Target, the protein component of ribonuclease P from Thermonema: MPCRTVLAKGQKLPKSERLSNQKIIQELFNGNSSSFFFYPFKFFFLVDEEAETPHYPQVIFVVPKKRFRRAHDRHHLRRRIKEAYRLHKYDFFHDLLPPWRALAIVYVGTTLMDFHQIKNALCQAFARFKQSP

Starting design, a 91-residue minibinder: MTILEQYQVMIDALKEKIANGDATPQKVDLLNELQIEADFWAEMLEGAKPEDGFDIGFLNAPEGDLYFISPQDMAEIFLNDAKKRFKRATQ

Here is the predicted structure of the unmutated complex.
Amino acid sequence: MPCRTVLAKGQKLPKSERLSNQKIIQELFNGNSSSFFFYPFKFFFLVDEEAETPHYPQVIFVVPKKRFRRAHDRHHLRRRIKEAYRLHKYDFFHDLLPPWRALAIVYVGTTLMDFHQIKNALCQAFARFKQSP
Amino acid sequence: MTILEQYQVMIDALKEKIANGDATPQKVDLLNELQIEADFWAEMLEGAKPEDGFDIGFLNAPEGDLYFISPQDMAEIFLNDAKKRFKRATQ
């Protein structure tokens, strides 16, 4: 049996997983996407209904300007979310079927959470989603 | 109706259903989530300028690869999603 693509356990976030396609971004935010909520995150995602094997989505991380006026603070927060995602995405996506083709993670938290808080919340959000009926 | 008023209608409806014994874990969770979303948007929309919205992109991305969603547009996206969640939880 050929060893066909089991999702790589790597912790990199290559360009192929970075959502930049304008049409896909519009589809995520046009009312045709799925969602779930787990404070401090709101997730929007598009399911890849035709895929028969797991793969990573293209992902984007969104931080509001009004709550966090300093660009430096937004930069750090987005980076923390990205790093937590990068380090833990395998545990969520390696067996997810149907997989997601796109994911937006929107931060709705009231404070600038540190990395440990972000990581714990992100991992709990993913575990909660898999427990949902 | 404003965005915040529409959130409040759904919140009040969920509170009434729960108070009248029509409580499910789904309704209780949704009530909590909608209250957090409403509080978020109350802050985001108060005195908001067009530039106060949401940058959609990666760190250090070329400027042409970034999108921007205004506060009003993103609030409407969240509201429309909230309405779908409300319909599923109450019907």

The site spans an exposed sheet on the target, including Phe37, Lys42, Phe44 and Val59 to Pro64, a basic loop containing Lys65 to Arg69, and flanking helices. All structures and outcomes here are computed predictions, with no experimental check.

The verdict on the first candidate, F40N+E43L, is reduced predicted binding. In the binder's second helix, Phe40 rests against target Pro64, Arg67 and Val108, whereas the smaller, polar Asn reaches only target Tyr39. Leu43 cannot keep the salt bridge from Glu43 to target Arg67. Either loss could be responsible.

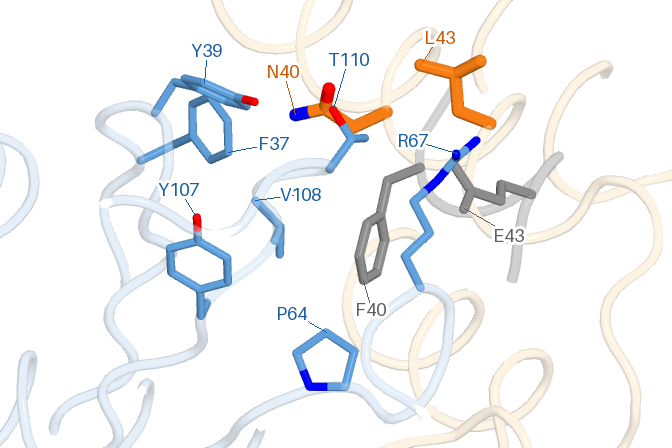
F40N+E43L near target Pro64, Arg67 and Val108, with old side chains in gray, new ones in orange and target residues in blue. Dashes in these pictures mark polar contacts in a single prediction; the text goes by what most predictions agree on, which may be fewer bonds.

The next candidate is E33Q+R85Q, which is predicted to help binding. Gln33 lies against target Phe37 much as Glu did. In the binder's third helix, Arg85 sits near the like-charged target Lys42, while neutral Gln hydrogen-bonds to target Ser35. Relief of repulsion is a plausible contributor. Both substitutions are carried forward.

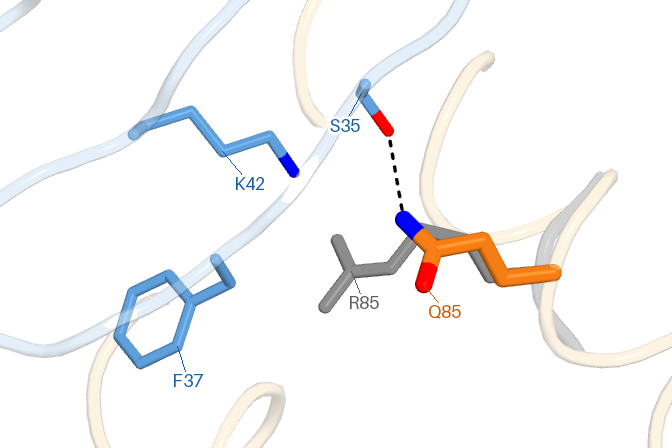
R85Q with target Ser35, Phe37 and Lys42.

E37D+D52N is likely a large setback. The shorter Asp37 scarcely reaches target Lys42, and neutral Asn52, in a binder loop, gives up the salt bridge to target Arg69. Both ion pairs disappear together, so their separate costs are unknown.

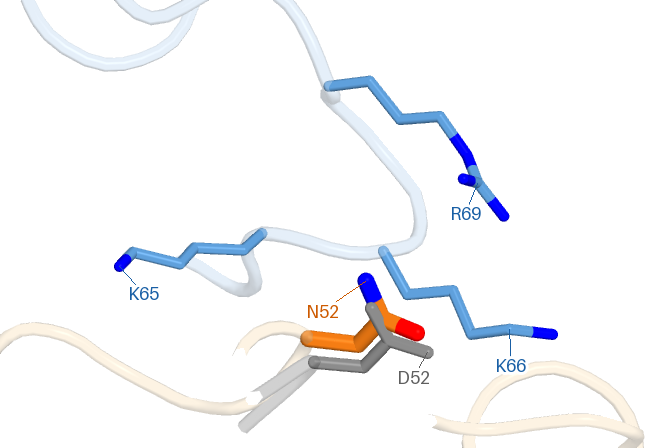
D52N with target Lys65, Lys66 and Arg69.

For E46P+Q85R, the prediction is reduced binding. Binder Pro46 preserves the backbone hydrogen bond to target Lys66. Arg85 loses the bond to target Ser35 and returns a positive charge beside target Lys42. This supports the repulsion argument, although proline may also contribute.

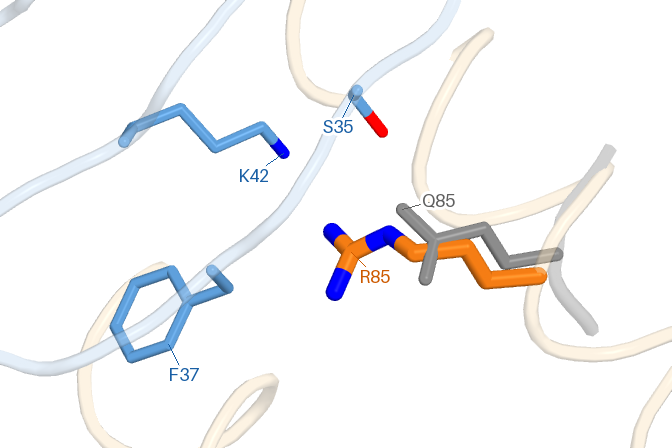
Q85R with target Ser35, Phe37 and Lys42.

Next comes F40W+E51D, which leaves predicted binding about the same. Trp40 still covers target Pro64 and Val108, and trades contact with target Arg67 for a hydrogen bond to the Val108 backbone. Either aromatic ring appears to suit this patch. Binder residue 51 only grazes target Lys65 in both forms.

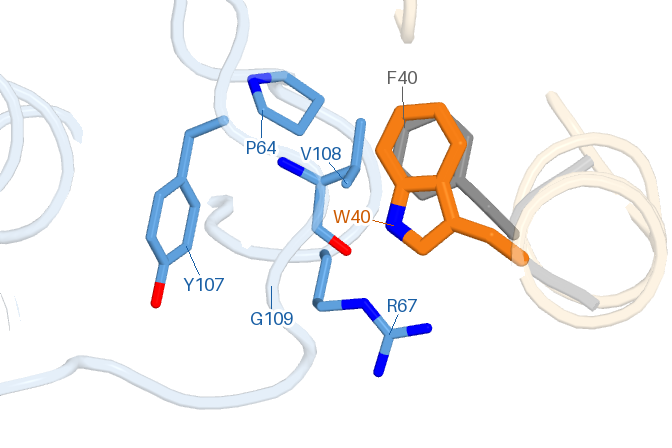
F40W with target Pro64, Arg67 and Val108.

F78I+D81E is likely a major setback. In the third helix, Phe78 spans target Lys42, Phe44, Val106 and Val108, but Ile retains only Phe44. Glu81 keeps the hydrogen bond to target Ser35 yet loses the salt bridge to target Lys42, suggesting that length matters as well as charge.

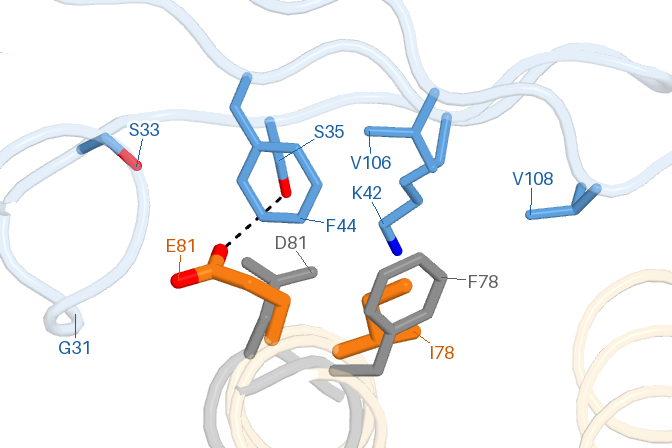
F78I+D81E with target Ser35, Lys42, Phe44, Val106 and Val108.

The verdict on N60G+F78M is weaker predicted binding. Met78, like Ile, touches only target Phe44. Binder loop position 60 has no persistent target contact as Asn or Gly, but glycine could loosen the loop, so the loss cannot be assigned to Met alone.

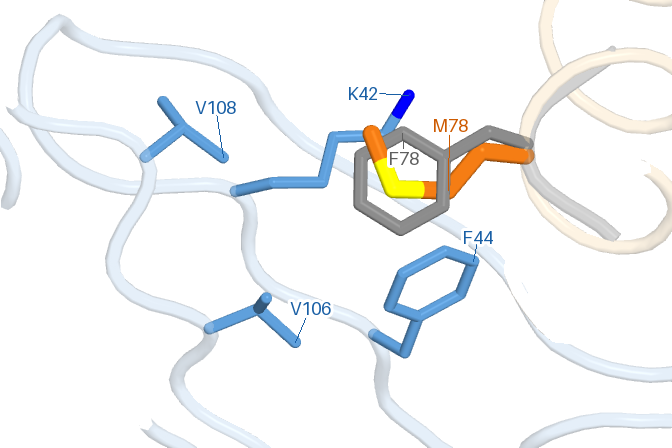
F78M with target Lys42, Phe44, Val106 and Val108.

Turning to I36Y+I77V, predicted binding is essentially unchanged. Tyr36 keeps the contacts of Ile with target Phe37 and Tyr39 and adds hydrogen bonds to target Arg67 and the Val108 backbone. Val77, like Ile, meets target Phe29 and Phe44. Binder Phe40 and Ile56 lose some packing, which may offset the gains.

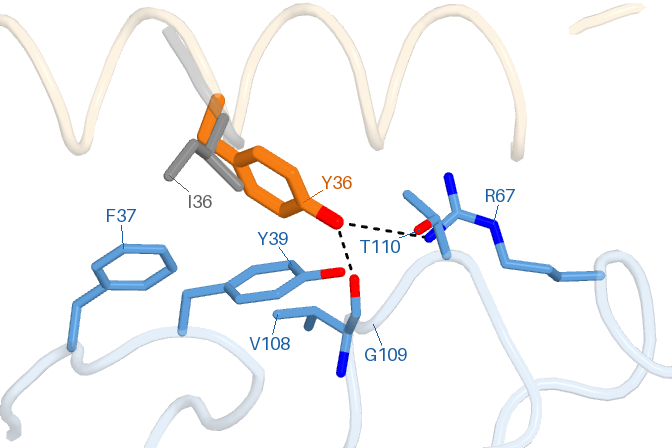
I36Y with target Phe37, Tyr39, Arg67 and Val108.

I36L+Y67Q is likely neutral. Leu36 covers the same target rings as Ile. On the binder's second strand, Tyr67 lies against target Ile25 and Gln26, while Gln shifts to target Gln22 without evident cost.

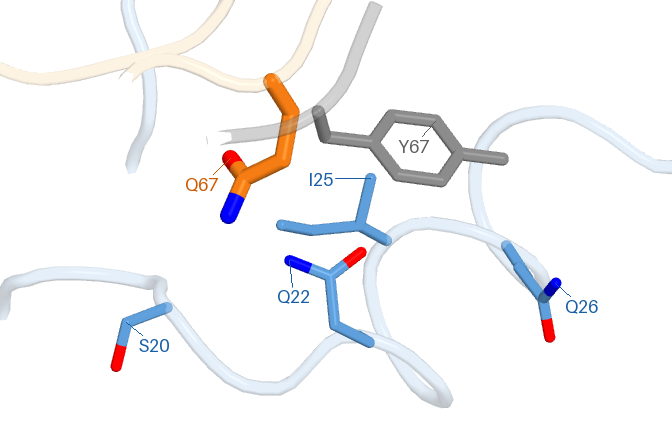
Y67Q with target Gln22, Ile25 and Gln26.

For E46W+G64T, the prediction is little change in binding. Binder position 46 bonds to target Lys66 through its backbone, which Trp supplies equally well. Thr64, in a binder loop, only brushes target Gln22, where Gly had no stable contact.

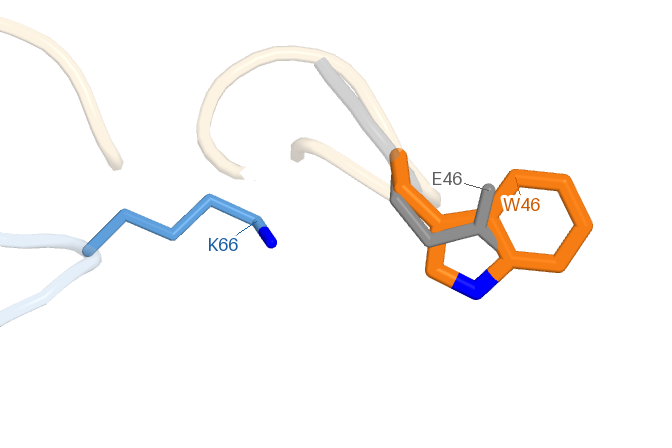
E46W with target Lys66.

The following candidate, M44T+E46K, is also predicted to leave binding about the same. At the end of the second helix, Thr44 gives up most of the packing of Met against target Pro64, Lys66 and Arg67, and binder Glu43 loses its salt bridge. Lys46 keeps the backbone bond. The contacts do not explain why these losses are tolerated.

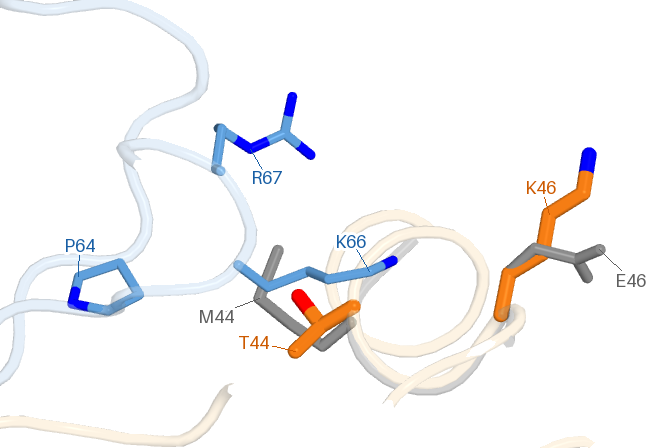
M44T+E46K with target Pro64, Lys66 and Arg67.

G57A+F68H is likely an improvement. On the binder's first strand, Gly57 scarcely contacts target Ile60, whereas Ala forms a backbone hydrogen bond with target Phe61. Nearby, binder Asp55 gains one with target Val63. His68, like Phe, only grazes target Lys65. The less flexible alanine may steady the strand pairing, though it is not tested alone. Both substitutions join the best design so far.

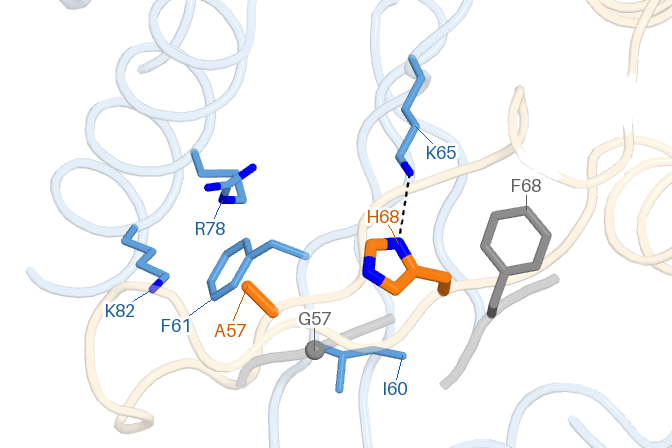
G57A+F68H with target Ile60, Phe61 and Lys65.

The verdict on E46S+D55M is sharply reduced predicted binding. In the best design so far, Asp55 forms salt bridges with target Arg74 and Arg78. Uncharged Met loses these and the backbone bond to target Val63. Ser46 keeps its backbone bond, so position 55 is the more probable cause.

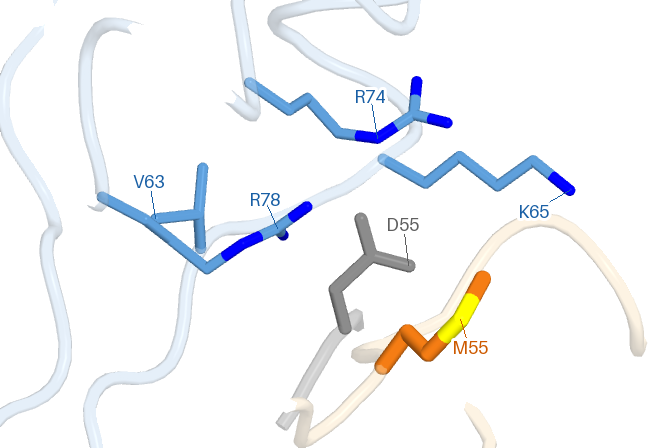
D55M with target Val63, Lys65, Arg74 and Arg78.

Next is D55F+Y67L, which is predicted to hurt binding severely. Phe55 lies against target Lys65 and Arg74 but forms neither the salt bridges nor the strand bond. Leu67 keeps target Ile25 and gains Phe29, while losing the hydrogen bond from Tyr to target Asn21. Packing appears a poor replacement for charge at position 55.

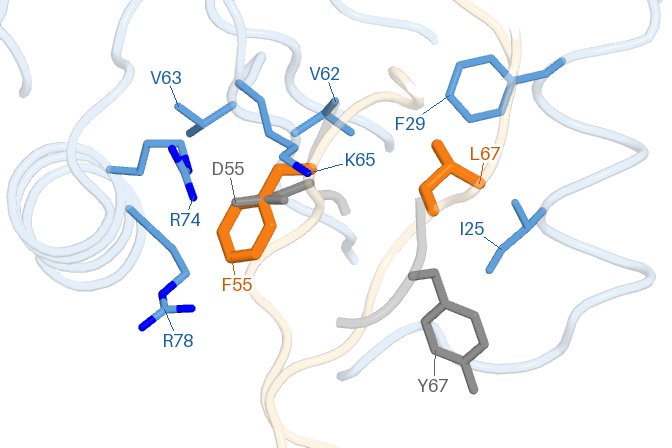
D55F+Y67L with target Ile25, Phe29, Lys65, Arg74 and Arg78.

D55E+F78M is likely a wash. Glu55 preserves the salt bridges and backbone bond, consistent with a need for an acid here. Met78 again touches only target Phe44, but binder Met74 now reaches target Val106. That may compensate, or the earlier N60G+F78M loss may owe something to glycine.

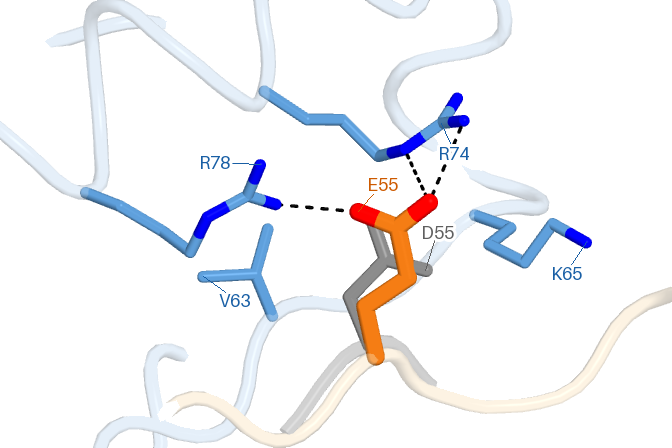
D55E with target Val63, Lys65, Arg74 and Arg78.

For F58L+D81M, the prediction is reduced binding. On the first strand, Phe58 nestles among target Asn21, Ile24, Ile25 and Ile60, a surface that the smaller Leu hardly reaches. Met81 cannot make the polar bonds of Asp to target Ser35 and Lys42. Binder Asp55 also loses its bonds to target Val63 and Arg74, leaving several possible causes.

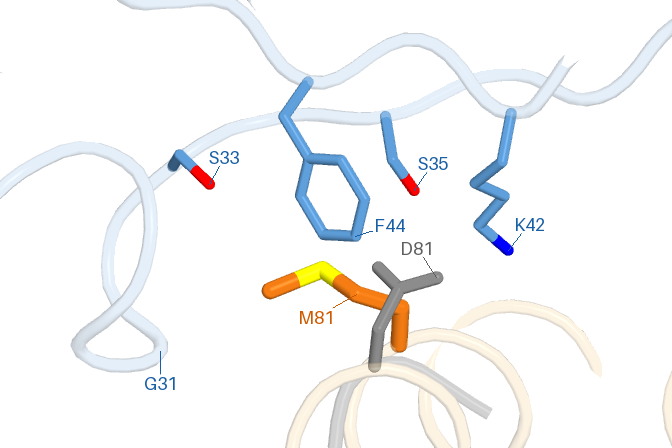
D81M with target Gly31, Ser35, Lys42 and Phe44.

With M44Q+A61Q, binding is predicted to weaken. Gln44 only skims target Lys66 and Arg67, where Met packed, and binder loop residue 61 stays marginal, shifting from target Lys82 to His75. Because Thr44 was tolerated, lost methionine packing seems an insufficient explanation. Binder Asp55 again loses its bonds to target Val63 and Arg74, which may matter more.

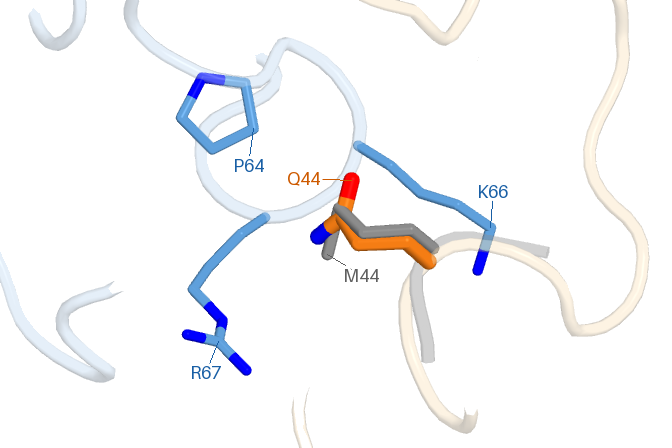
M44Q with target Pro64, Lys66 and Arg67.

The best design overall carries E33Q+R85Q+G57A+F68H. It is predicted to bind far better than the start, with a confidently modelled interface.

Final sequence: MTILEQYQVMIDALKEKIANGDATPQKVDLLNQLQIEADFWAEMLEGAKPEDGFDIAFLNAPEGDLYHISPQDMAEIFLNDAKKQFKRATQ

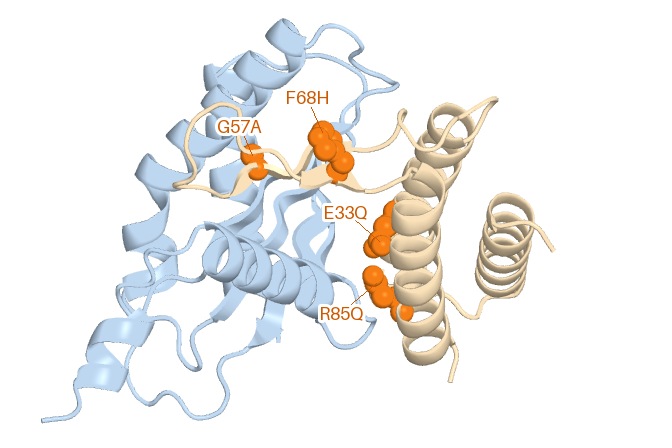
The final complex, with the target in pale blue, the binder in pale orange and side chains that differ from the start as orange spheres.

The predictions favor a binder that pairs a strand with target Phe61 and Val63 and places acids against the surrounding basic residues. The clearest preference is Asp or Glu at binder position 55, facing target Arg74 and Arg78. The favored design also keeps Glu37 and Asp81 at target Lys42, Asp52 at target Arg69, Ala57 in the strand and neutral Gln85 beside target Ser35.

For packing, they favor an aromatic ring at binder position 40 over target Pro64 and Val108, Phe58 against target Ile24 and Ile25, and, less firmly, Phe78 over target Phe44. Binder positions 36 and 46 accept varied side chains. The changes to avoid, each inferred from paired substitutions, are hydrophobic residues at binder position 55, a positive charge near target Lys42, and acids shortened, lengthened or neutralized so that they lose target Lys42 or Arg69.